The target is a type II toxin-antitoxin system RelE/ParE family toxin from Chloroflexota.

Target sequence: MKWNLPPSQQRIGANISMTSKFVFTTQFERGIKQLKKHYRNIASDIELALESLESNPELGAIIPDDYQVRKLRVASRDMKRGKSGGFRLLYKLEITNEDIVLIYLLFVYAKSDQEDISIHQLKDFIDDLESDSDEA

Starting minibinder: MDEEAETFIGLLRLFLDDEDEVAAVVAAIEEAESPEEAAEILRRGPDGQDAPYLLRRLRRFLAAQAQ

A model of the two together, with the target as the first chain:
């Protein structure tokens, strides 16, 4: 496949040719299941967005707070209004010591159904993630 | 364990809510005699939704299993 073609063009300091890996959190999966009740094609919409994130993990804008959570706009084929705004995919990046980019998929909501995520909700998502991954 | 398997199954779960159905689809794909047969299984499974990324990840999943 051609996307492996230019490793030399990504050489800026350390080895930048990083591999992306998704982490599907329980809250993300539950959100998808809930939204399917109203948006029948959401799985197709989200999977297309995930392919974009694999190619460009920094695609979503950072929410201006202390949690480094990113928000990606995802078009919805079920929302015919154009201005309804589609879905919002919340995720967080972590670069491991082995130069792997972990993409933690945190939550999905429909813009038409919900205001922006509050800082307390963001904290809850991050706390749940840390409890699951680092609990002894 | 296998990173390609984890991603493929995670993507499949976007389409299939029932864990038994996920397991059955994975088992059928692993028993397929060709990549084309495996792709046909996926096209029939997720209720006809368009899943081009899942199909592209199928090839990576199958390649990892063949090792």

Every structure and outcome here reflects a computed view of the interface, not a laboratory measurement.

Binder L11 rests against target F24, while binder Y53 spans target F22, E47, L50, E51 and E54. How do L11→W and Y53→N change predicted affinity?

Prediction: They probably lower it sharply. The binder shifts, with W11 spreading over target F22, F24, E47 and L50, and N53 holding only target E47. The bulky tryptophan may force a poorer fit, though neither edit is tested alone. The starting design remains the current lead.

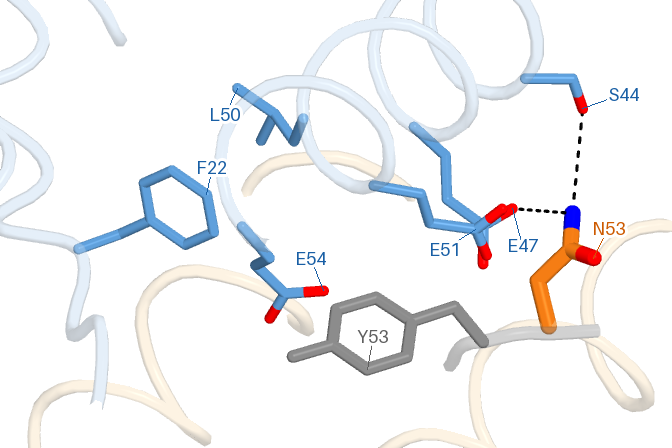
Y53→N is shown with the old side chain gray, the new one orange, and target residues including F22, E47 and E54 blue. The close-ups each come from a single predicted structure, whose polar contacts are dashed; the discussion ignores those that don't recur across predictions.

Binder G10 grazes target F24, and binder R56 forms a salt bridge with target E51. Would G10→E and R56→Q tighten or loosen the modelled grip?

Prediction: Loosen it. E10 lies against target F24 but close to the negative charge of target E29, and neutral Q56 loses the bridge. Added repulsion and lost attraction could both contribute.

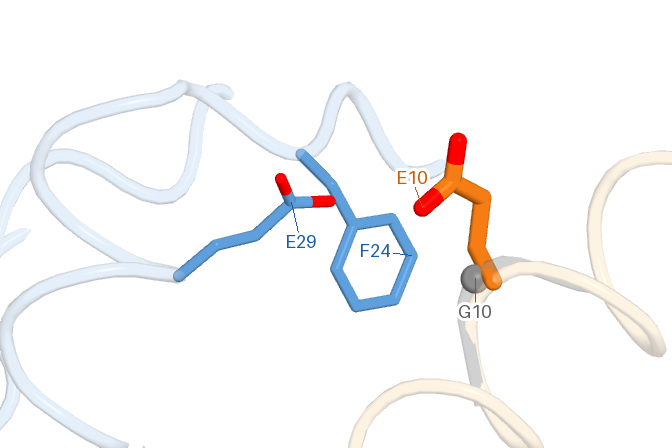
G10→E is shown with target F24 and E29.

Binder E3 touches target K21. Binder L14 meets target F28, A43 and E47 and makes a backbone hydrogen bond to target K36, while binder P46 has no steady contact. What do E3→K, L14→A and P46→V do to expected affinity?

Prediction: They raise it, and this variant becomes the current lead. The binder shifts, seating A14 against target E29 and I32. K3 touches target T19 and K21 and hydrogen-bonds to the backbone of target S20, while V46 still has no partner. The small alanine may let the first helix settle more snugly, but credit cannot be divided among the edits.

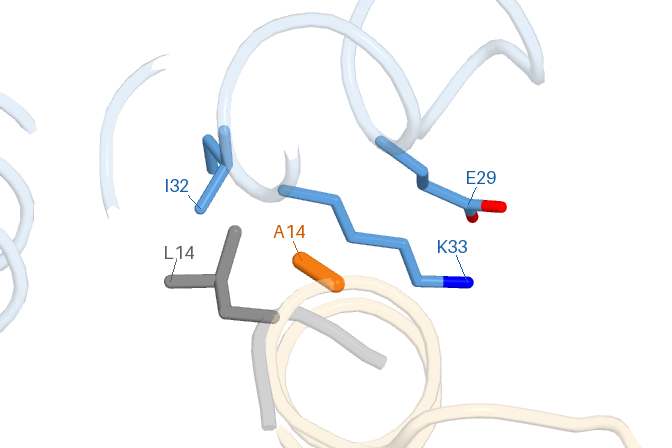
L14→A is shown with target E29, I32 and K33.

In the binder's first helix, E6 pairs with target K21, T7 skims target F22 and F24, and L11 sits against target F24 and L50. How do E6→Q, T7→I and L11→M change predicted affinity?

Prediction: They probably lower it greatly. Q6 makes only glancing contact, I7 meets target F22 and L50, and M11 reaches target F24, I32, A43 and I46. Binder K3 leaves its partners for target F22 and E54. The new hydrophobic contacts may come at the cost of how the helix sits.

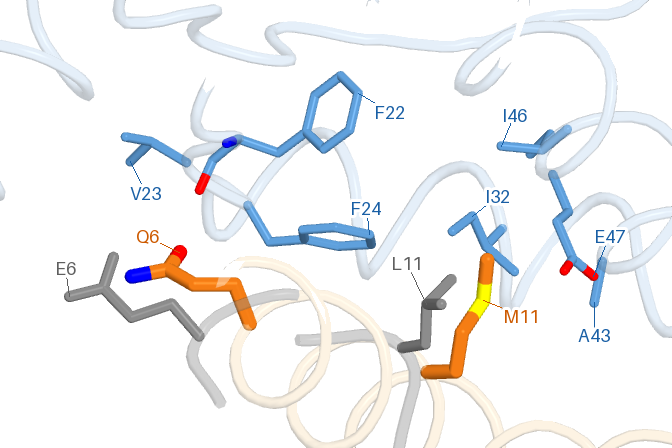
L11→M and E6→Q are shown with target residues including F22, F24, I32 and I46.

Binder F15 nestles among target I32, K36, I42 and A43, while binder D50 and R56 form salt bridges with target K36 and E51, respectively. Would F15→L, D50→E and R56→N tighten or loosen the modelled grip?

Prediction: Loosen it considerably. E50 preserves its bridge, but N56 does not, and L15 loses target I32 and I42. Leucine may fill this largely hydrophobic patch less well than a phenyl ring, compounding the lost charge pair.

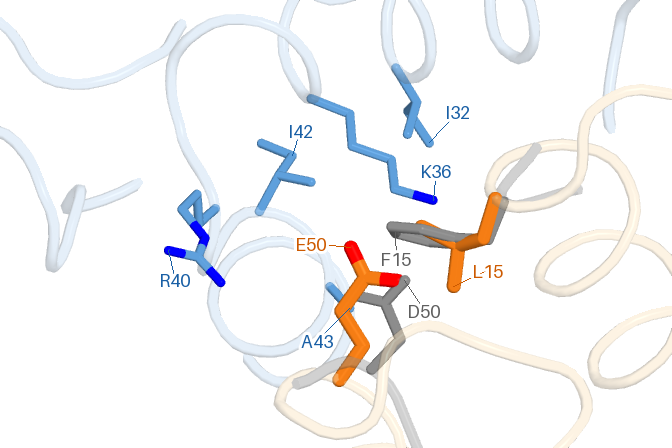
F15→L and D50→E are shown with target I32, K36, R40, I42 and A43.

Binder Q49 brushes target R40 and N41, binder F15 occupies the patch around target I32, and binder R56 pairs with target E51. What do F15→Y, Q49→R and R56→F do to expected affinity?

Prediction: They lower it steeply. In a shifted pose, Y15 keeps target A43 but leaves the rest of the patch and hydrogen-bonds to target E47. R49 finds no lasting partner, and F56 cannot form a salt bridge. Tyrosine's hydroxyl may favor more polar surroundings, though the charge changes could matter as much.

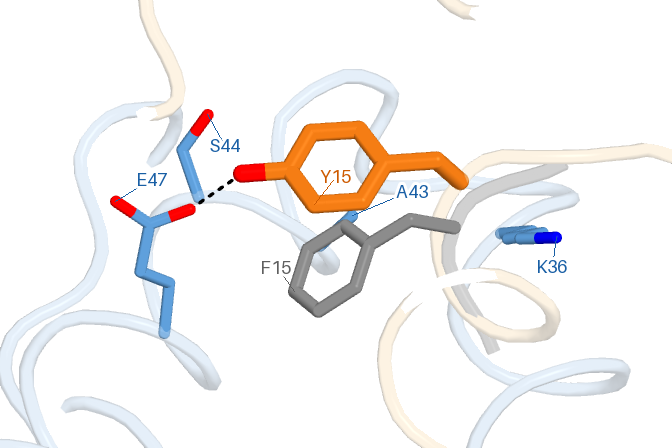
F15→Y is shown with target K36, A43, S44 and E47.

Binder L16, in a loop, makes a backbone hydrogen bond to target K33. Binder D50 pairs with target K36 and touches target A43. How do L16→M and D50→N change predicted affinity?

Prediction: They probably lower it. M16 retains the backbone bond, while N50 trades the salt bridge for a hydrogen bond to the backbone of target A43. Binder D47 also loses its bridge to target R40. A neutral amide plausibly suits this basic region less well than an acid.

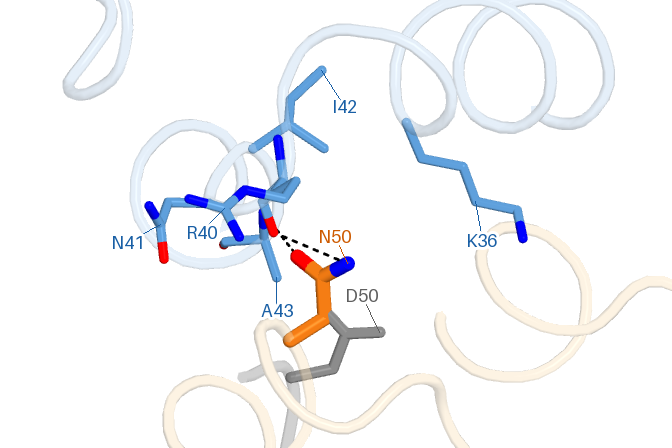
D50→N is shown with target residues including K36, R40 and A43.

Binder E6 and R56 form salt bridges with target K21 and E51, respectively, and binder L16 has its backbone bond to target K33. Would E6→F, L16→Y and R56→L tighten or loosen the modelled grip?

Prediction: Loosen it greatly. The binder cannot be placed reliably, so its contacts offer no explanation. Removing a positive charge opposite the target's acidic helix is one possible cost.

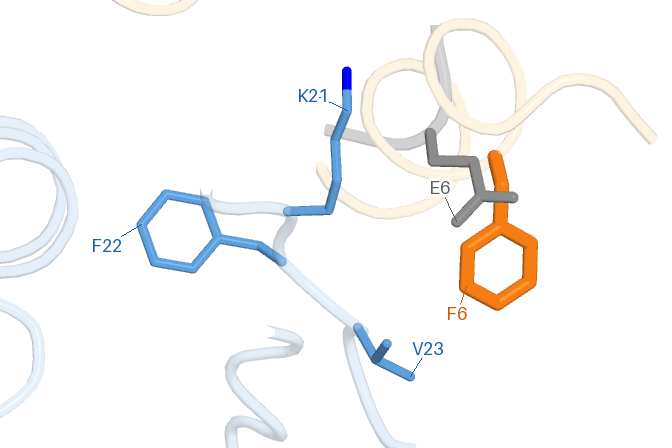
E6→F is shown with target K21, F22 and V23.

Binder A14 fits against target E29 and I32, and binder R56 pairs with target E51. What do A14→K and R56→N do to expected affinity?

Prediction: They lower it by a wide margin. The new arrangement is uncertain. Judging from the current lead, lysine may be too long for the space alanine occupies, and asparagine has no charge to offer target E51.

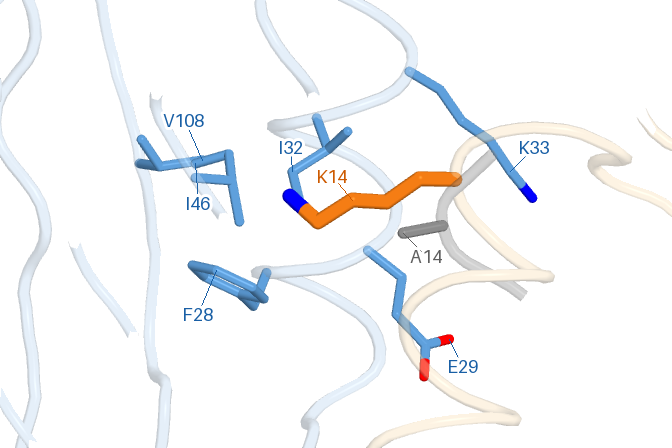
A14→K is shown with target residues including F28, E29, I32 and K33.

Binder L11 contacts target F24 and L50. Binder Y53 lies along target A43, S44 and E47 and hydrogen-bonds to target R77, while binder R57 bridges target E47 and E54. How do L11→D, Y53→H and R57→Y change predicted affinity?

Prediction: They probably lower it sharply. No dependable pose emerges. An acid facing a hydrophobic surface and the removal of an arginine between two glutamates are both plausible penalties.

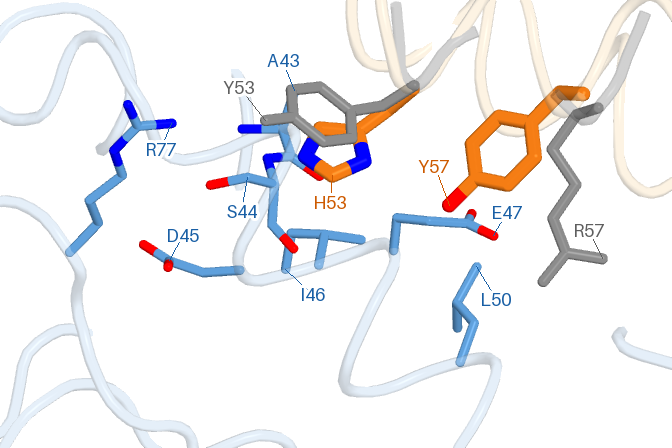
Y53→H and R57→Y are shown with target residues including A43, E47, L50 and R77.

Binder L16 makes its backbone bond to target K33, and binder R60 forms a salt bridge with target E54. Would L16→I and R60→M tighten or loosen the modelled grip?

Prediction: Loosen it. I16 only grazes target K33, and M60 has no steady contact. Isoleucine branches close to the backbone and may disturb the loop, while methionine gives up the attraction to the acidic helix.

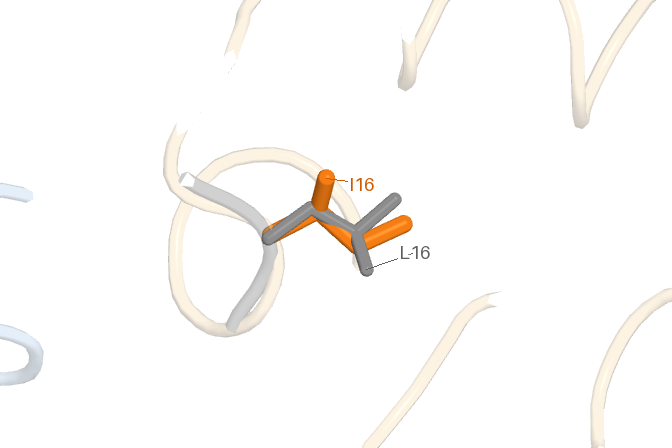
L16→I is shown with no target residue near enough to draw.

Binder L11 leans on target F24 and L50, while binder D47, in a loop, bridges target K36 and R40. What do L11→A and D47→E do to expected affinity?

Prediction: They lower it substantially. The pose is too uncertain to assign contacts. Alanine may be too short to cover the hydrophobic surface, and the longer glutamate may misplace the loop's charge.

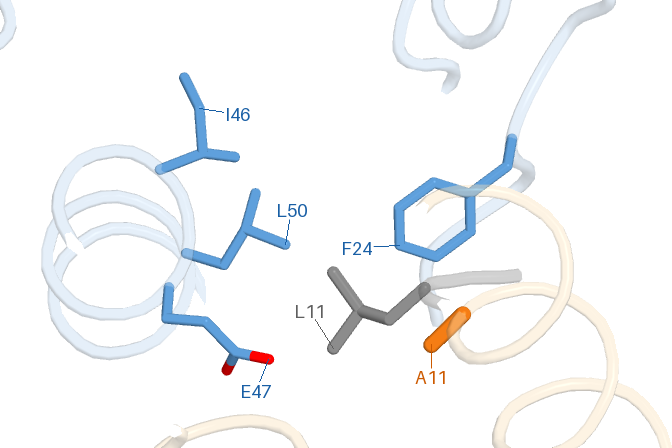
L11→A is shown with target F24, I46, E47 and L50.

Binder K3 engages target T19, S20 and K21, and binder T7 skims target F22 and F24. Binder Y53 meets target A43, S44, E47 and R77. How do K3→E, T7→W and Y53→Q change predicted affinity?

Prediction: They probably lower it greatly. With no trustworthy placement, the cause stays open. Charge reversal at binder position 3 and crowding of the target strand by tryptophan are both candidates.

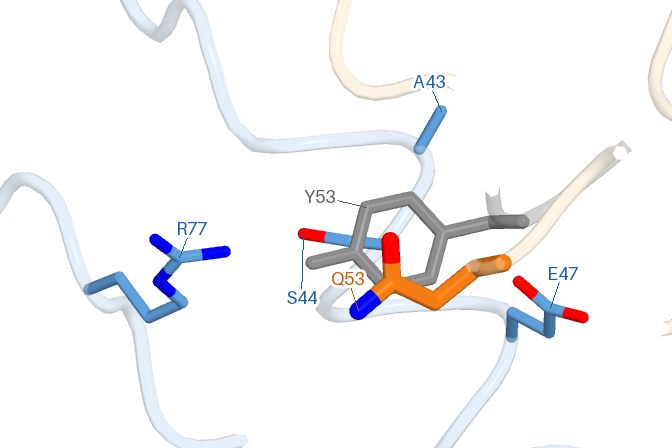
Y53→Q is shown with target A43, S44, E47 and R77.

Salt bridges link binder D47 to target K36 and R40, binder R56 to target E51, and binder R57 to target E47 and E54. Would D47→S, R56→K and R57→I tighten or loosen the modelled grip?

Prediction: Loosen it a great deal. The binder adopts a different pose in which K56 still pairs with target E51, but S47 and I57 have no steady partners. The two lost charges seem likelier causes than the swap of arginine for lysine.

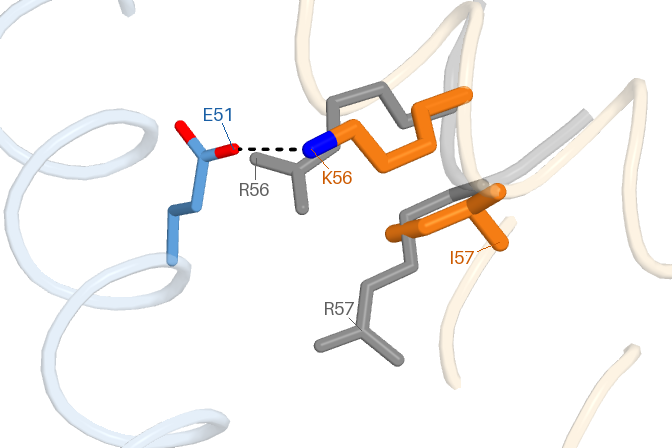
R57→I and R56→K are shown with target E51.

Binder M1 brushes target K21, while binder K3 touches target T19 and K21 and bonds to the backbone of target S20. What do M1→Y and K3→D do to expected affinity?

Prediction: They lower it steeply. Y1 makes no lasting contact, D3 retains only target K21, and binder D47 loses its bridge to target R40. Aspartate may lack the reach of lysine, but these modest changes do not fully explain so large a drop.

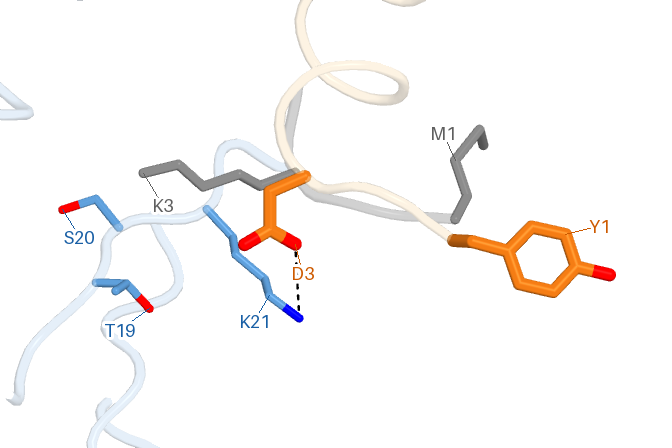
K3→D and M1→Y are shown with target T19, S20 and K21.

Binder T7 grazes target F22 and F24, binder F15 sits among target I32, K36, I42 and A43, and binder R57 pairs with target E47 and E54. How do T7→V, F15→I and R57→Y change predicted affinity?

Prediction: They probably lower it sharply. The binder's placement is too doubtful to reveal new contacts. Isoleucine may fill the hydrophobic patch less well than phenylalanine, and tyrosine cannot replace the arginine's salt bridges.

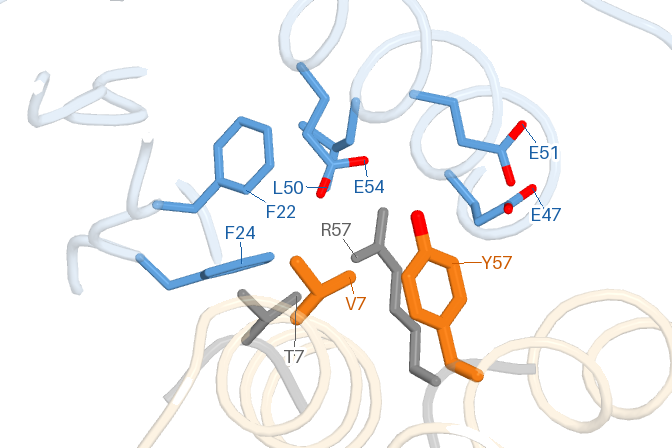
R57→Y and T7→V are shown with target residues including F22, F24, E47 and E54.

Binder E6 forms a salt bridge with target K21. Binder Y53 covers target A43, S44 and E47 and hydrogen-bonds to target R77. Would E6→M and Y53→A tighten or loosen the modelled grip?

Prediction: Tighten it, making this variant the current lead. M6 only skims the target strand from K21 to F24, and A53 stays against target A43 and E47. Binder R56 gains a bridge to target E47, while binder K3 loses its bond to target S20. Alanine may let the helices fit together more closely, although its effect cannot be separated from that of methionine.

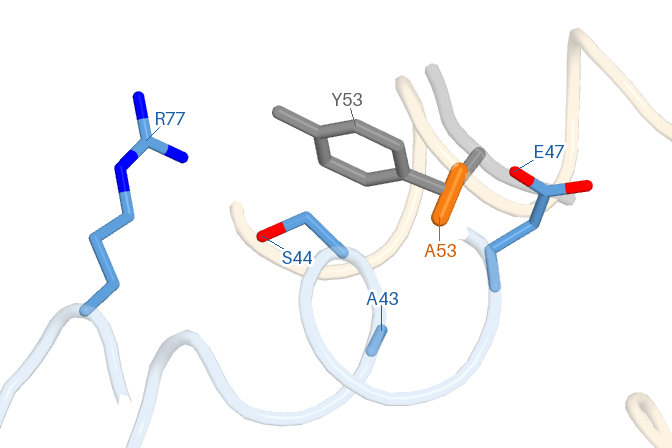
Y53→A is shown with target A43, S44, E47 and R77.

This variant is the best design overall, carrying E3→K, E6→M, L14→A, P46→V and Y53→A. It is predicted to bind far better than the starting design, with a confidently modelled interface.

Final minibinder: MDKEAMTFIGLLRAFLDDEDEVAAVVAAIEEAESPEEAAEILRRGVDGQDAPALLRRLRRFLAAQAQ

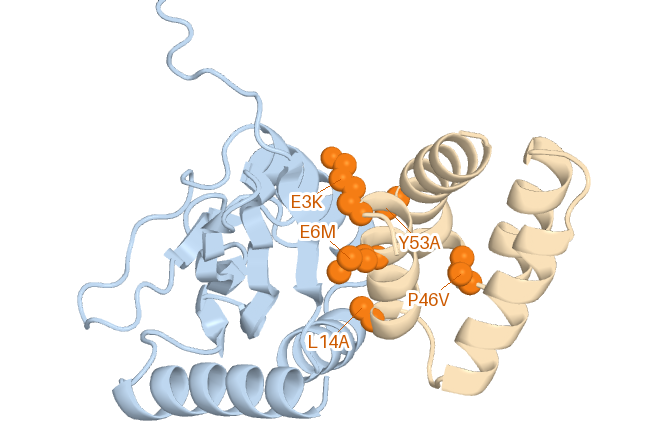
The whole final complex is shown with the target pale blue, the binder pale orange, and side chains that differ from the start as orange spheres.

Against this target, the predictions favor a hydrophobic center flanked by complementary charges, though every preference is inferred from combined edits. On the binder's first helix, they favor leucine at 11 against target F24 and L50, and phenylalanine at 15 in the patch around target I32 and I42. Small alanines at binder positions 14 and 53 appear to allow a close fit, and lysine at 3 fares better than an acid.

Around that center, the favored design sets binder D47 and D50 against target K36, and the fourth helix's R56, R57 and R60 against target E47, E51 and E54. The predictions argue against neutralizing those binder charges, replacing binder L11 or F15, putting a long side chain at binder position 14, or adding an acid beside target E29.